Engineer: The target is a cyclophilin TM1367-like domain-containing protein: MPHPNAVAPQPRVDIRTVFSTIQTQLSTIRFNVGGVEFVGTLNSSSLTEKLLSLLPYETVGETWGMEVYFPVDLHVDDPGLVNEVKVGDIAYWPDGPDICLFFGRTPKSTNDAPVVASPVTVIGTFQFVPEDFDRIERRRNGILVNVGPAQ

The starting nanobody, numbered sequentially, is: QVQLQESGGGLVMTGGSLRLSCAVSGRTSGVFTVAWFRQAPGKEREFVSGMSLIFGSTYSADSVKDRFTISRDKTKNTVYLQMNSLKPEDTAVYYCAANRGRGLDGIEEPEDYKYWGQGTQVTVSS

In silico complex, binder last:
Amino acid sequence: MPHPNAVAPQPRVDIRTVFSTIQTQLSTIRFNVGGVEFVGTLNSSSLTEKLLSLLPYETVGETWGMEVYFPVDLHVDDPGLVNEVKVGDIAYWPDGPDICLFFGRTPKSTNDAPVVASPVTVIGTFQFVPEDFDRIERRRNGILVNVGPAQ
Amino acid sequence: QVQLQESGGGLVMTGGSLRLSCAVSGRTSGVFTVAWFRQAPGKEREFVSGMSLIFGSTYSADSVKDRFTISRDKTKNTVYLQMNSLKPEDTAVYYCAANRGRGLDGIEEPEDYKYWGQGTQVTVSS
């Protein structure tokens, strides 16, 4: 998202709110994961803009504990990696590259919080109820995933 | 489409060493596990050694774990099998196989591997 020049100088009385709104303007994304629908809210960044430009697409995902991960044709140099994620996070995993959805603990977890396989970039959050993970249809060839705009 | 190409096989004396290479090319995104299998004449294909490319962890069959080491060179997309103290019973065609699964679960199971190389012959003579 290109930043505007400072053409309309609103008083600096709320510059943080303006920058925060620009930096945090959120987009929505839809995942159909094995027949279950999820709506996510993405952070505003060049990475998420590129992700949205790939939509819609269909792929096959897998689980790793209570993480669902699926390929994405998105290659970003220096995406801003972290080692900590929370339940309900959407992340970009450059080692795939994949999109990851964290529903709960993974095989590396020592408690109910997810632990990543390797560093990721958190790109947003999604809503789900606990029963949704068990409702995801898993087939022999993996999990059918459709990724699209929320509309 | 992933392509696997083995090399480095050949004839070697008992007690000798060989290093096999598995070059991984094509659409390599989503290749997370690489393993070596072998098949001797009249025998079923058996697991030798495997590696998670995500975690770097390795696992080798008991019959070879003290003598064979799997490793990789990230810069060349190549996985190696260093075979030391070779014995006549190591004679086989060695296959490289690859899979998208994380971790070591199912690493010994040939049916879990989607991509296979054509194999390279290793012959260990007395």

Analyst: No binder here has been made or tested; all structures and outcomes are predictions.

Engineer: I need at least the starting template's affinity. Does serine in place of the binder's Phe32 clear that bar?

Analyst: No, it is predicted to fall short. In CDR1, Phe32 rests against the target's Trp93 and Gly96. The mutant has no reliable pose, but serine is probably too small and polar to cover that surface.

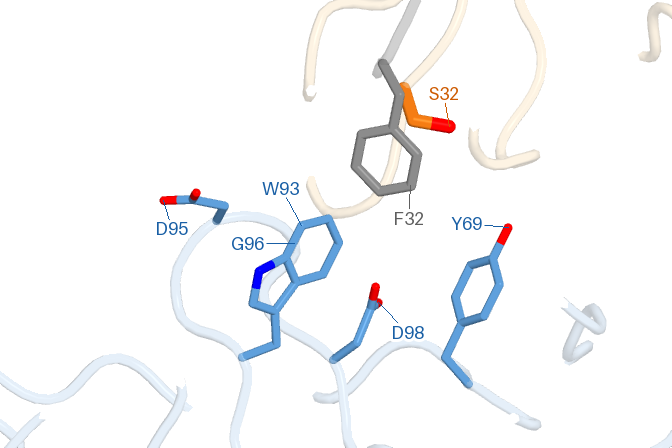
Serine (orange) in place of Phe32 (gray), with target residues including Trp93 and Gly96 (blue). In every panel, a dashed line is a polar contact in that particular model; the description keeps to bonds found in a majority of the models.

Engineer: Verdict on isoleucine in place of the binder's Arg102?

Analyst: Detrimental, as modelled. This CDR3 arginine lies against the target's Trp64, Tyr69, Trp93 and Ala117 and forms a salt bridge with Glu67. Isoleucine cannot supply that charge, and the mutant's placement is uncertain.

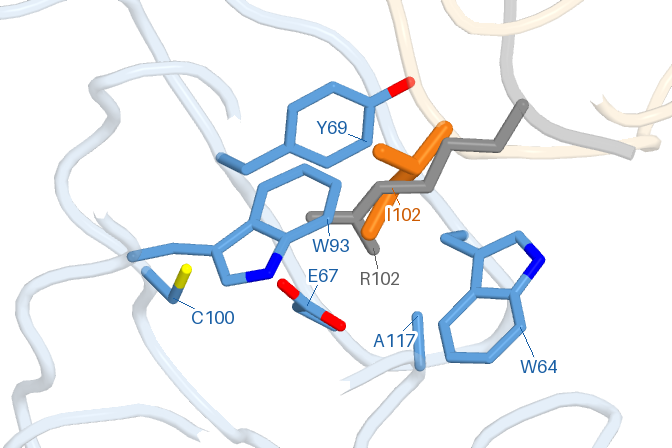
Isoleucine in place of Arg102, with target Trp64, Glu67, Tyr69 and Trp93.

Engineer: Does the mutant with tyrosine in place of Arg102 lose affinity?

Analyst: Yes, the predicted loss is large, and no dependable pose emerges. A ring might seem suited to the target's aromatic cluster, but those rings may prefer a cation, as its Glu67 presumably does.

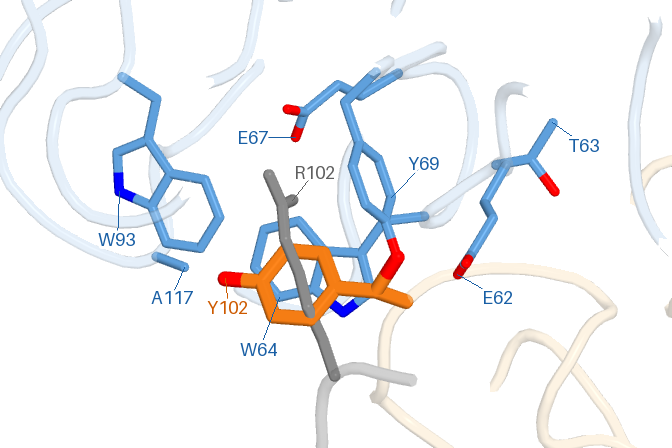
Tyrosine in place of Arg102, with target Trp64, Glu67, Tyr69 and Trp93.

Engineer: Does glutamine in place of the binder's Arg100 give better affinity than the template has?

Analyst: No, far poorer predicted affinity. Arg100, in CDR3, pairs with the target's Asp98. Glutamine is polar but neutral, so losing the salt bridge is a likely cause, though the mutant's pose is unresolved.

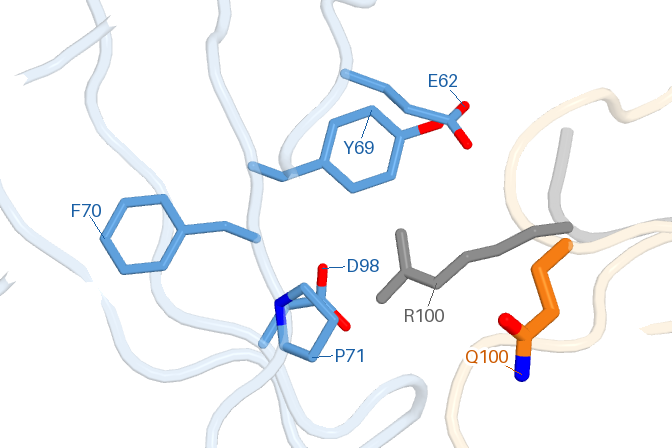
Glutamine in place of Arg100, overlaid on the template's pose, with target Pro71 and Asp98.

Engineer: Does threonine in place of the binder's Arg102 at least match the template?

Analyst: No, it is predicted to fall far short, with no settled pose. Short, uncharged threonine probably replaces neither arginine's reach across the target's rings nor its pairing with Glu67.

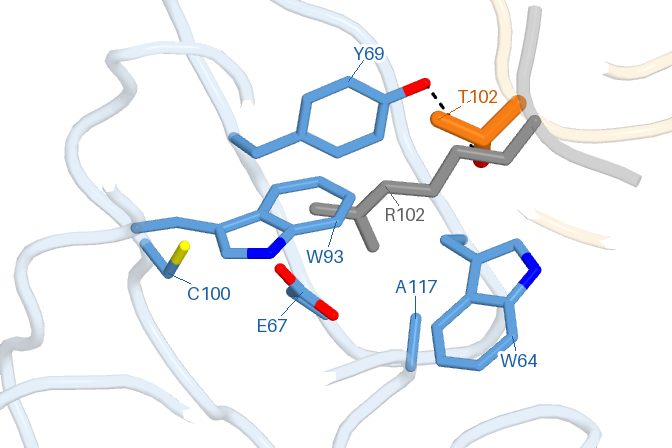
Threonine in place of Arg102, with target Trp64, Glu67 and Tyr69.

Engineer: Verdict on phenylalanine in place of Arg102?

Analyst: Detrimental in the prediction, though less so than tyrosine. Neither ring can form the salt bridge to the target's Glu67. Without trustworthy poses, the gap between them is unexplained.

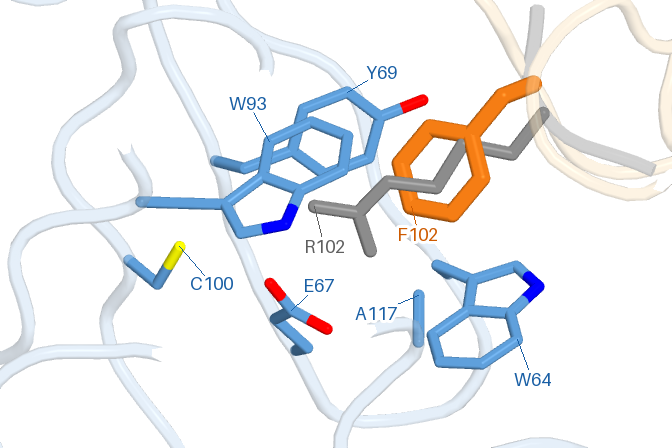
Phenylalanine in place of Arg102, with target Trp64, Glu67 and Trp93.

Engineer: Does arginine in place of the binder's Asn99 cost affinity?

Analyst: No, it gains predicted affinity, and this mutant becomes the template. Neither residue at this CDR3 position touches the target consistently, so direct contacts don't explain the gain. In the new template, Arg100 also meets the target's Pro71, and Arg102 has a backbone hydrogen bond to the target's Tyr69, so the effect may be indirect.

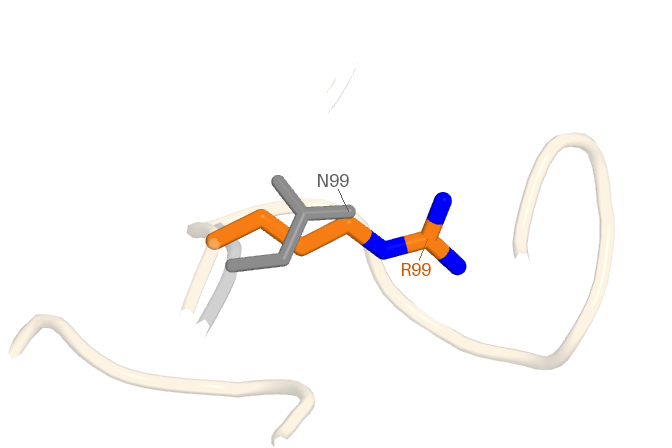
Arginine in place of Asn99, with no target residue near enough to draw.

Engineer: Does phenylalanine in place of the binder's Arg100 improve on this template?

Analyst: No, computed affinity is much poorer, and the pose is uncertain. A ring could in principle lie against the target's Pro71, as arginine does, but offers no charge to its Asp98.

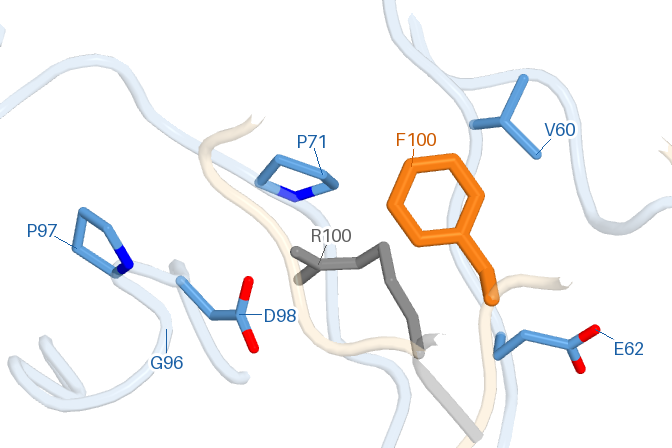
Phenylalanine in place of Arg100, with target Pro71 and Asp98.

Engineer: Is histidine in place of the binder's Phe32 at least as good as the template?

Analyst: No, it is expected to fall short. Histidine keeps the contact with the target's Trp93 but loses Gly96. The smaller, more polar ring seems to cover this patch less well.

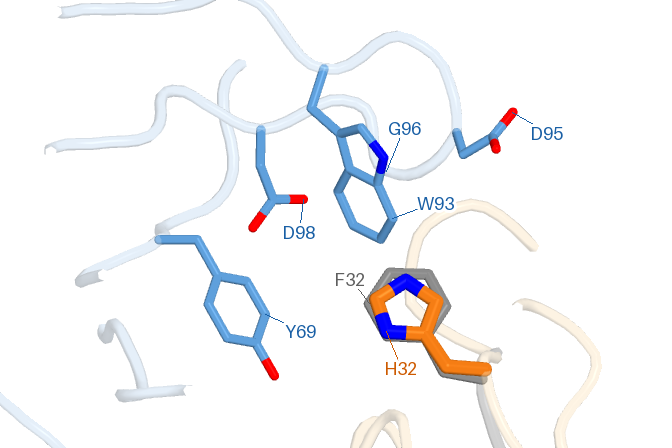
Histidine in place of Phe32, with target Trp93 and Gly96.

Engineer: Verdict on tryptophan in place of the binder's Phe55?

Analyst: Strongly detrimental, as predicted. Phe55, in CDR2, nestles against the target's Trp64, Lys108 and Ala117. The larger indole may not fit, although there is no reliable pose to show a clash.

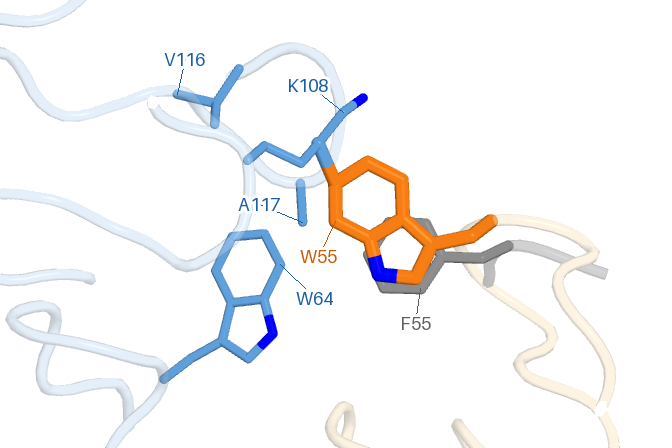
Tryptophan in place of Phe55, with target Trp64, Lys108 and Ala117.

Engineer: Does the binder lose affinity with threonine in place of Arg100?

Analyst: Yes, a large loss is predicted, with no clear placement. Threonine lacks the charge that pairs with the target's Asp98 and may be too short to reach its Pro71.

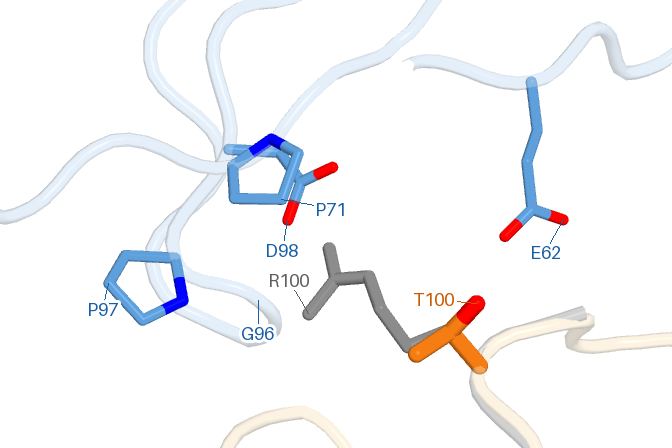
Threonine in place of Arg100, overlaid on the template's pose, with target Pro71 and Asp98.

Engineer: Now that the binder carries Arg99, does tyrosine in place of Arg102 give better affinity?

Analyst: No, predicted affinity is again far poorer, and the pose is unresolved. Arg99 apparently cannot make up for removing the side chain that joins the target's aromatic cluster and Glu67.

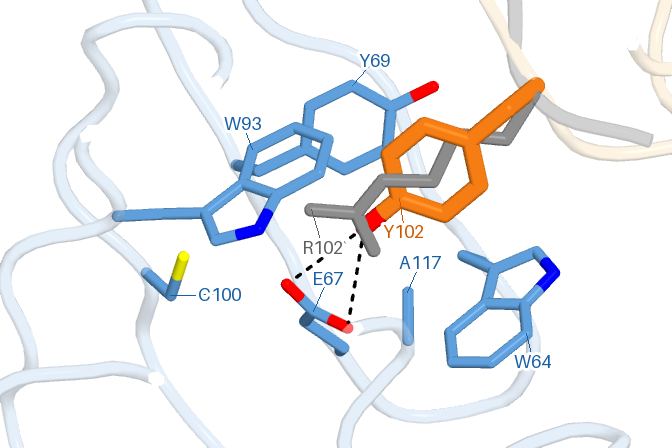
Tyrosine in place of Arg102, with target Trp64, Glu67, Tyr69 and Trp93.

Engineer: Does asparagine in place of the binder's Ile54 keep up with the template?

Analyst: No, it falls far short in the prediction. Ile54, in CDR2, leans on the target's Trp93. The mutant cannot be placed with confidence, but a polar amide is plausibly a poor substitute for that hydrophobic contact.

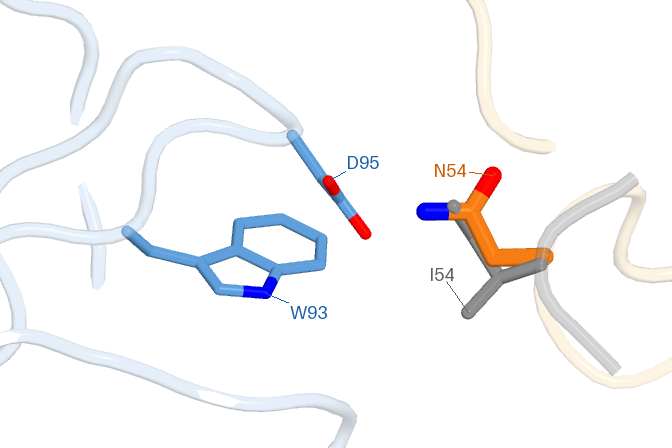
Asparagine in place of Ile54, with target Trp93 and Asp95.

Engineer: Verdict on isoleucine in place of the binder's Arg100?

Analyst: Strongly detrimental to modelled binding, leaving no dependable pose. As with phenylalanine, hydrophobic bulk near the target's Pro71 seems unable to replace the salt bridge to Asp98.

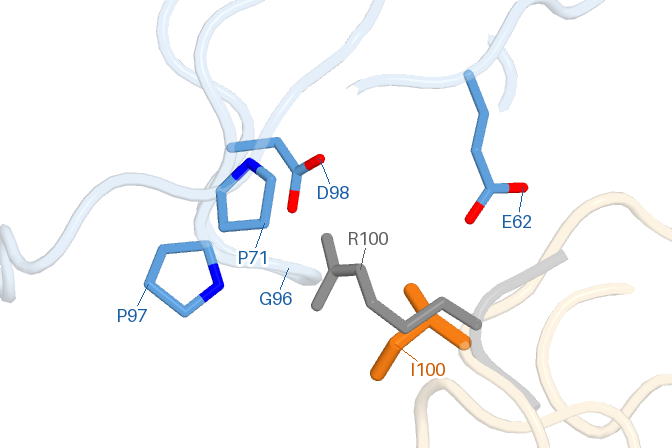
Isoleucine in place of Arg100, overlaid on the template's pose, with target Pro71 and Asp98.

Engineer: Is affinity lost with serine in place of Arg100?

Analyst: Yes, predicted affinity drops sharply, and the pose is uncertain. Polar, aliphatic and aromatic swaps all fare badly here, which points to their shared lack of a charge for the target's Asp98.

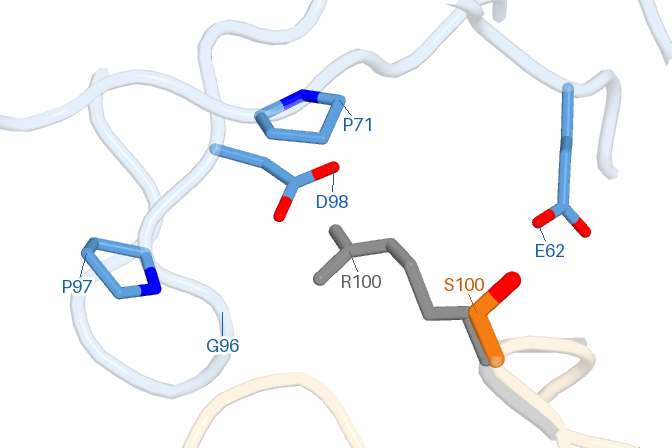
Serine in place of Arg100, overlaid on the template's pose, with target Pro71 and Asp98.

Engineer: Does arginine in place of the binder's Gly101 give better affinity than the template has?

Analyst: Yes, better predicted affinity, and the swap joins Arg99 in the template. This CDR3 glycine only grazes the target's Glu62 and Tyr69. Arginine forms a salt bridge with Glu62, which probably accounts for the gain.

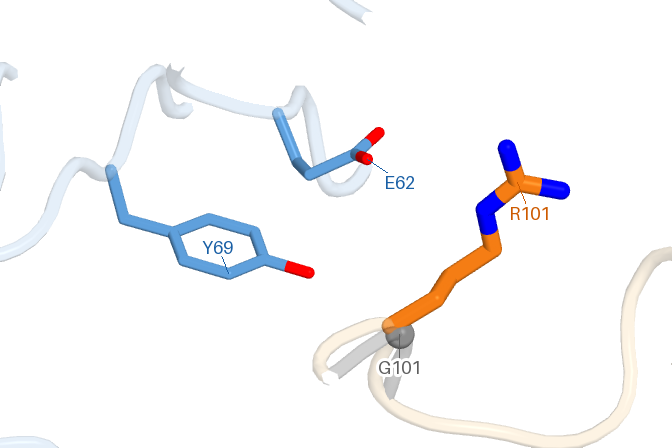
Arginine in place of Gly101, with target Glu62 and Tyr69.

Engineer: Does alanine in place of the binder's Gly30 clear the bar this template sets?

Analyst: Yes, it is predicted to surpass it, and the swap is kept. Gly30, in CDR1, makes a backbone-to-backbone hydrogen bond with the target's Gly96, whereas alanine has no persistent target contact. That change doesn't explain the gain, though alanine may make the loop less flexible.

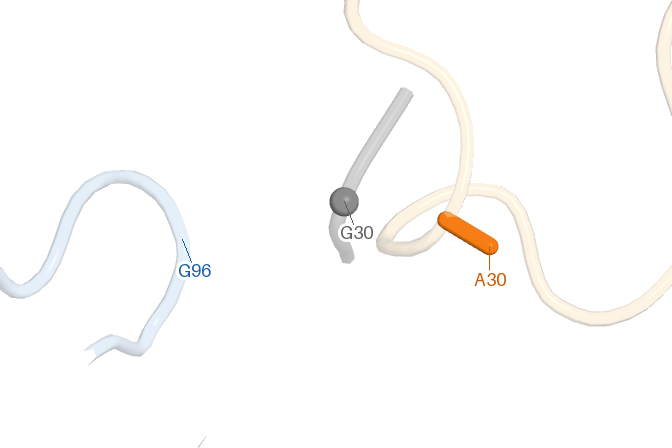
Alanine in place of Gly30, with target Gly96.

Engineer: Which design is best overall?

Analyst: The one carrying Ala30, Arg99 and Arg101: QVQLQESGGGLVMTGGSLRLSCAVSGRTSAVFTVAWFRQAPGKEREFVSGMSLIFGSTYSADSVKDRFTISRDKTKNTVYLQMNSLKPEDTAVYYCAARRRRGLDGIEEPEDYKYWGQGTQVTVSS

It is predicted to bind far better than the start, with a confidently modelled interface.

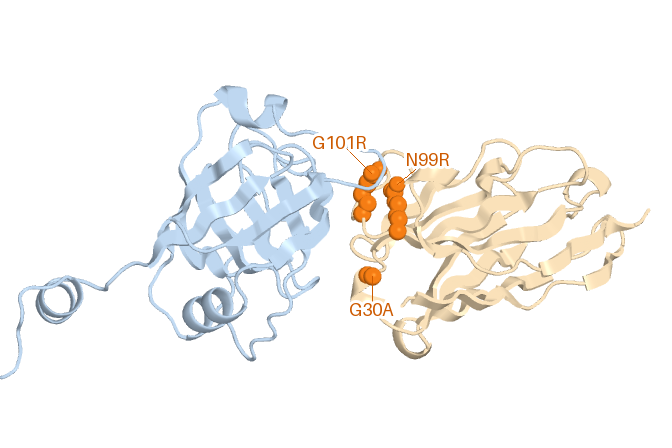
The final complex, with the target pale blue, the binder pale orange and the changed side chains as orange spheres.

Engineer: What does this target want from a binder?

Analyst: The predictions favor long, positive CDR3 side chains facing the acidic residues on the target's strands. Binder Arg100 pairs with target Asp98, Arg101 with Glu62, and Arg102 with Glu67 while lying against Trp64, Tyr69 and Trp93. The binder's Asp112 also pairs with the target's Arg140, though no swap tests its value.

Beside those charges, they favor hydrophobic side chains of suitable size: binder Phe32 against target Tyr69, Trp93 and Gly96, Ile54 against Trp93, and Phe55 against Trp64, Lys108 and Ala117. The binder's Ala30 and Arg99 are favored without lasting contacts of their own.

The predictions argue against neutral replacements for the binder's Arg100 or Arg102, smaller polar residues at 32, a polar amide at 54, and a bulkier ring at 55.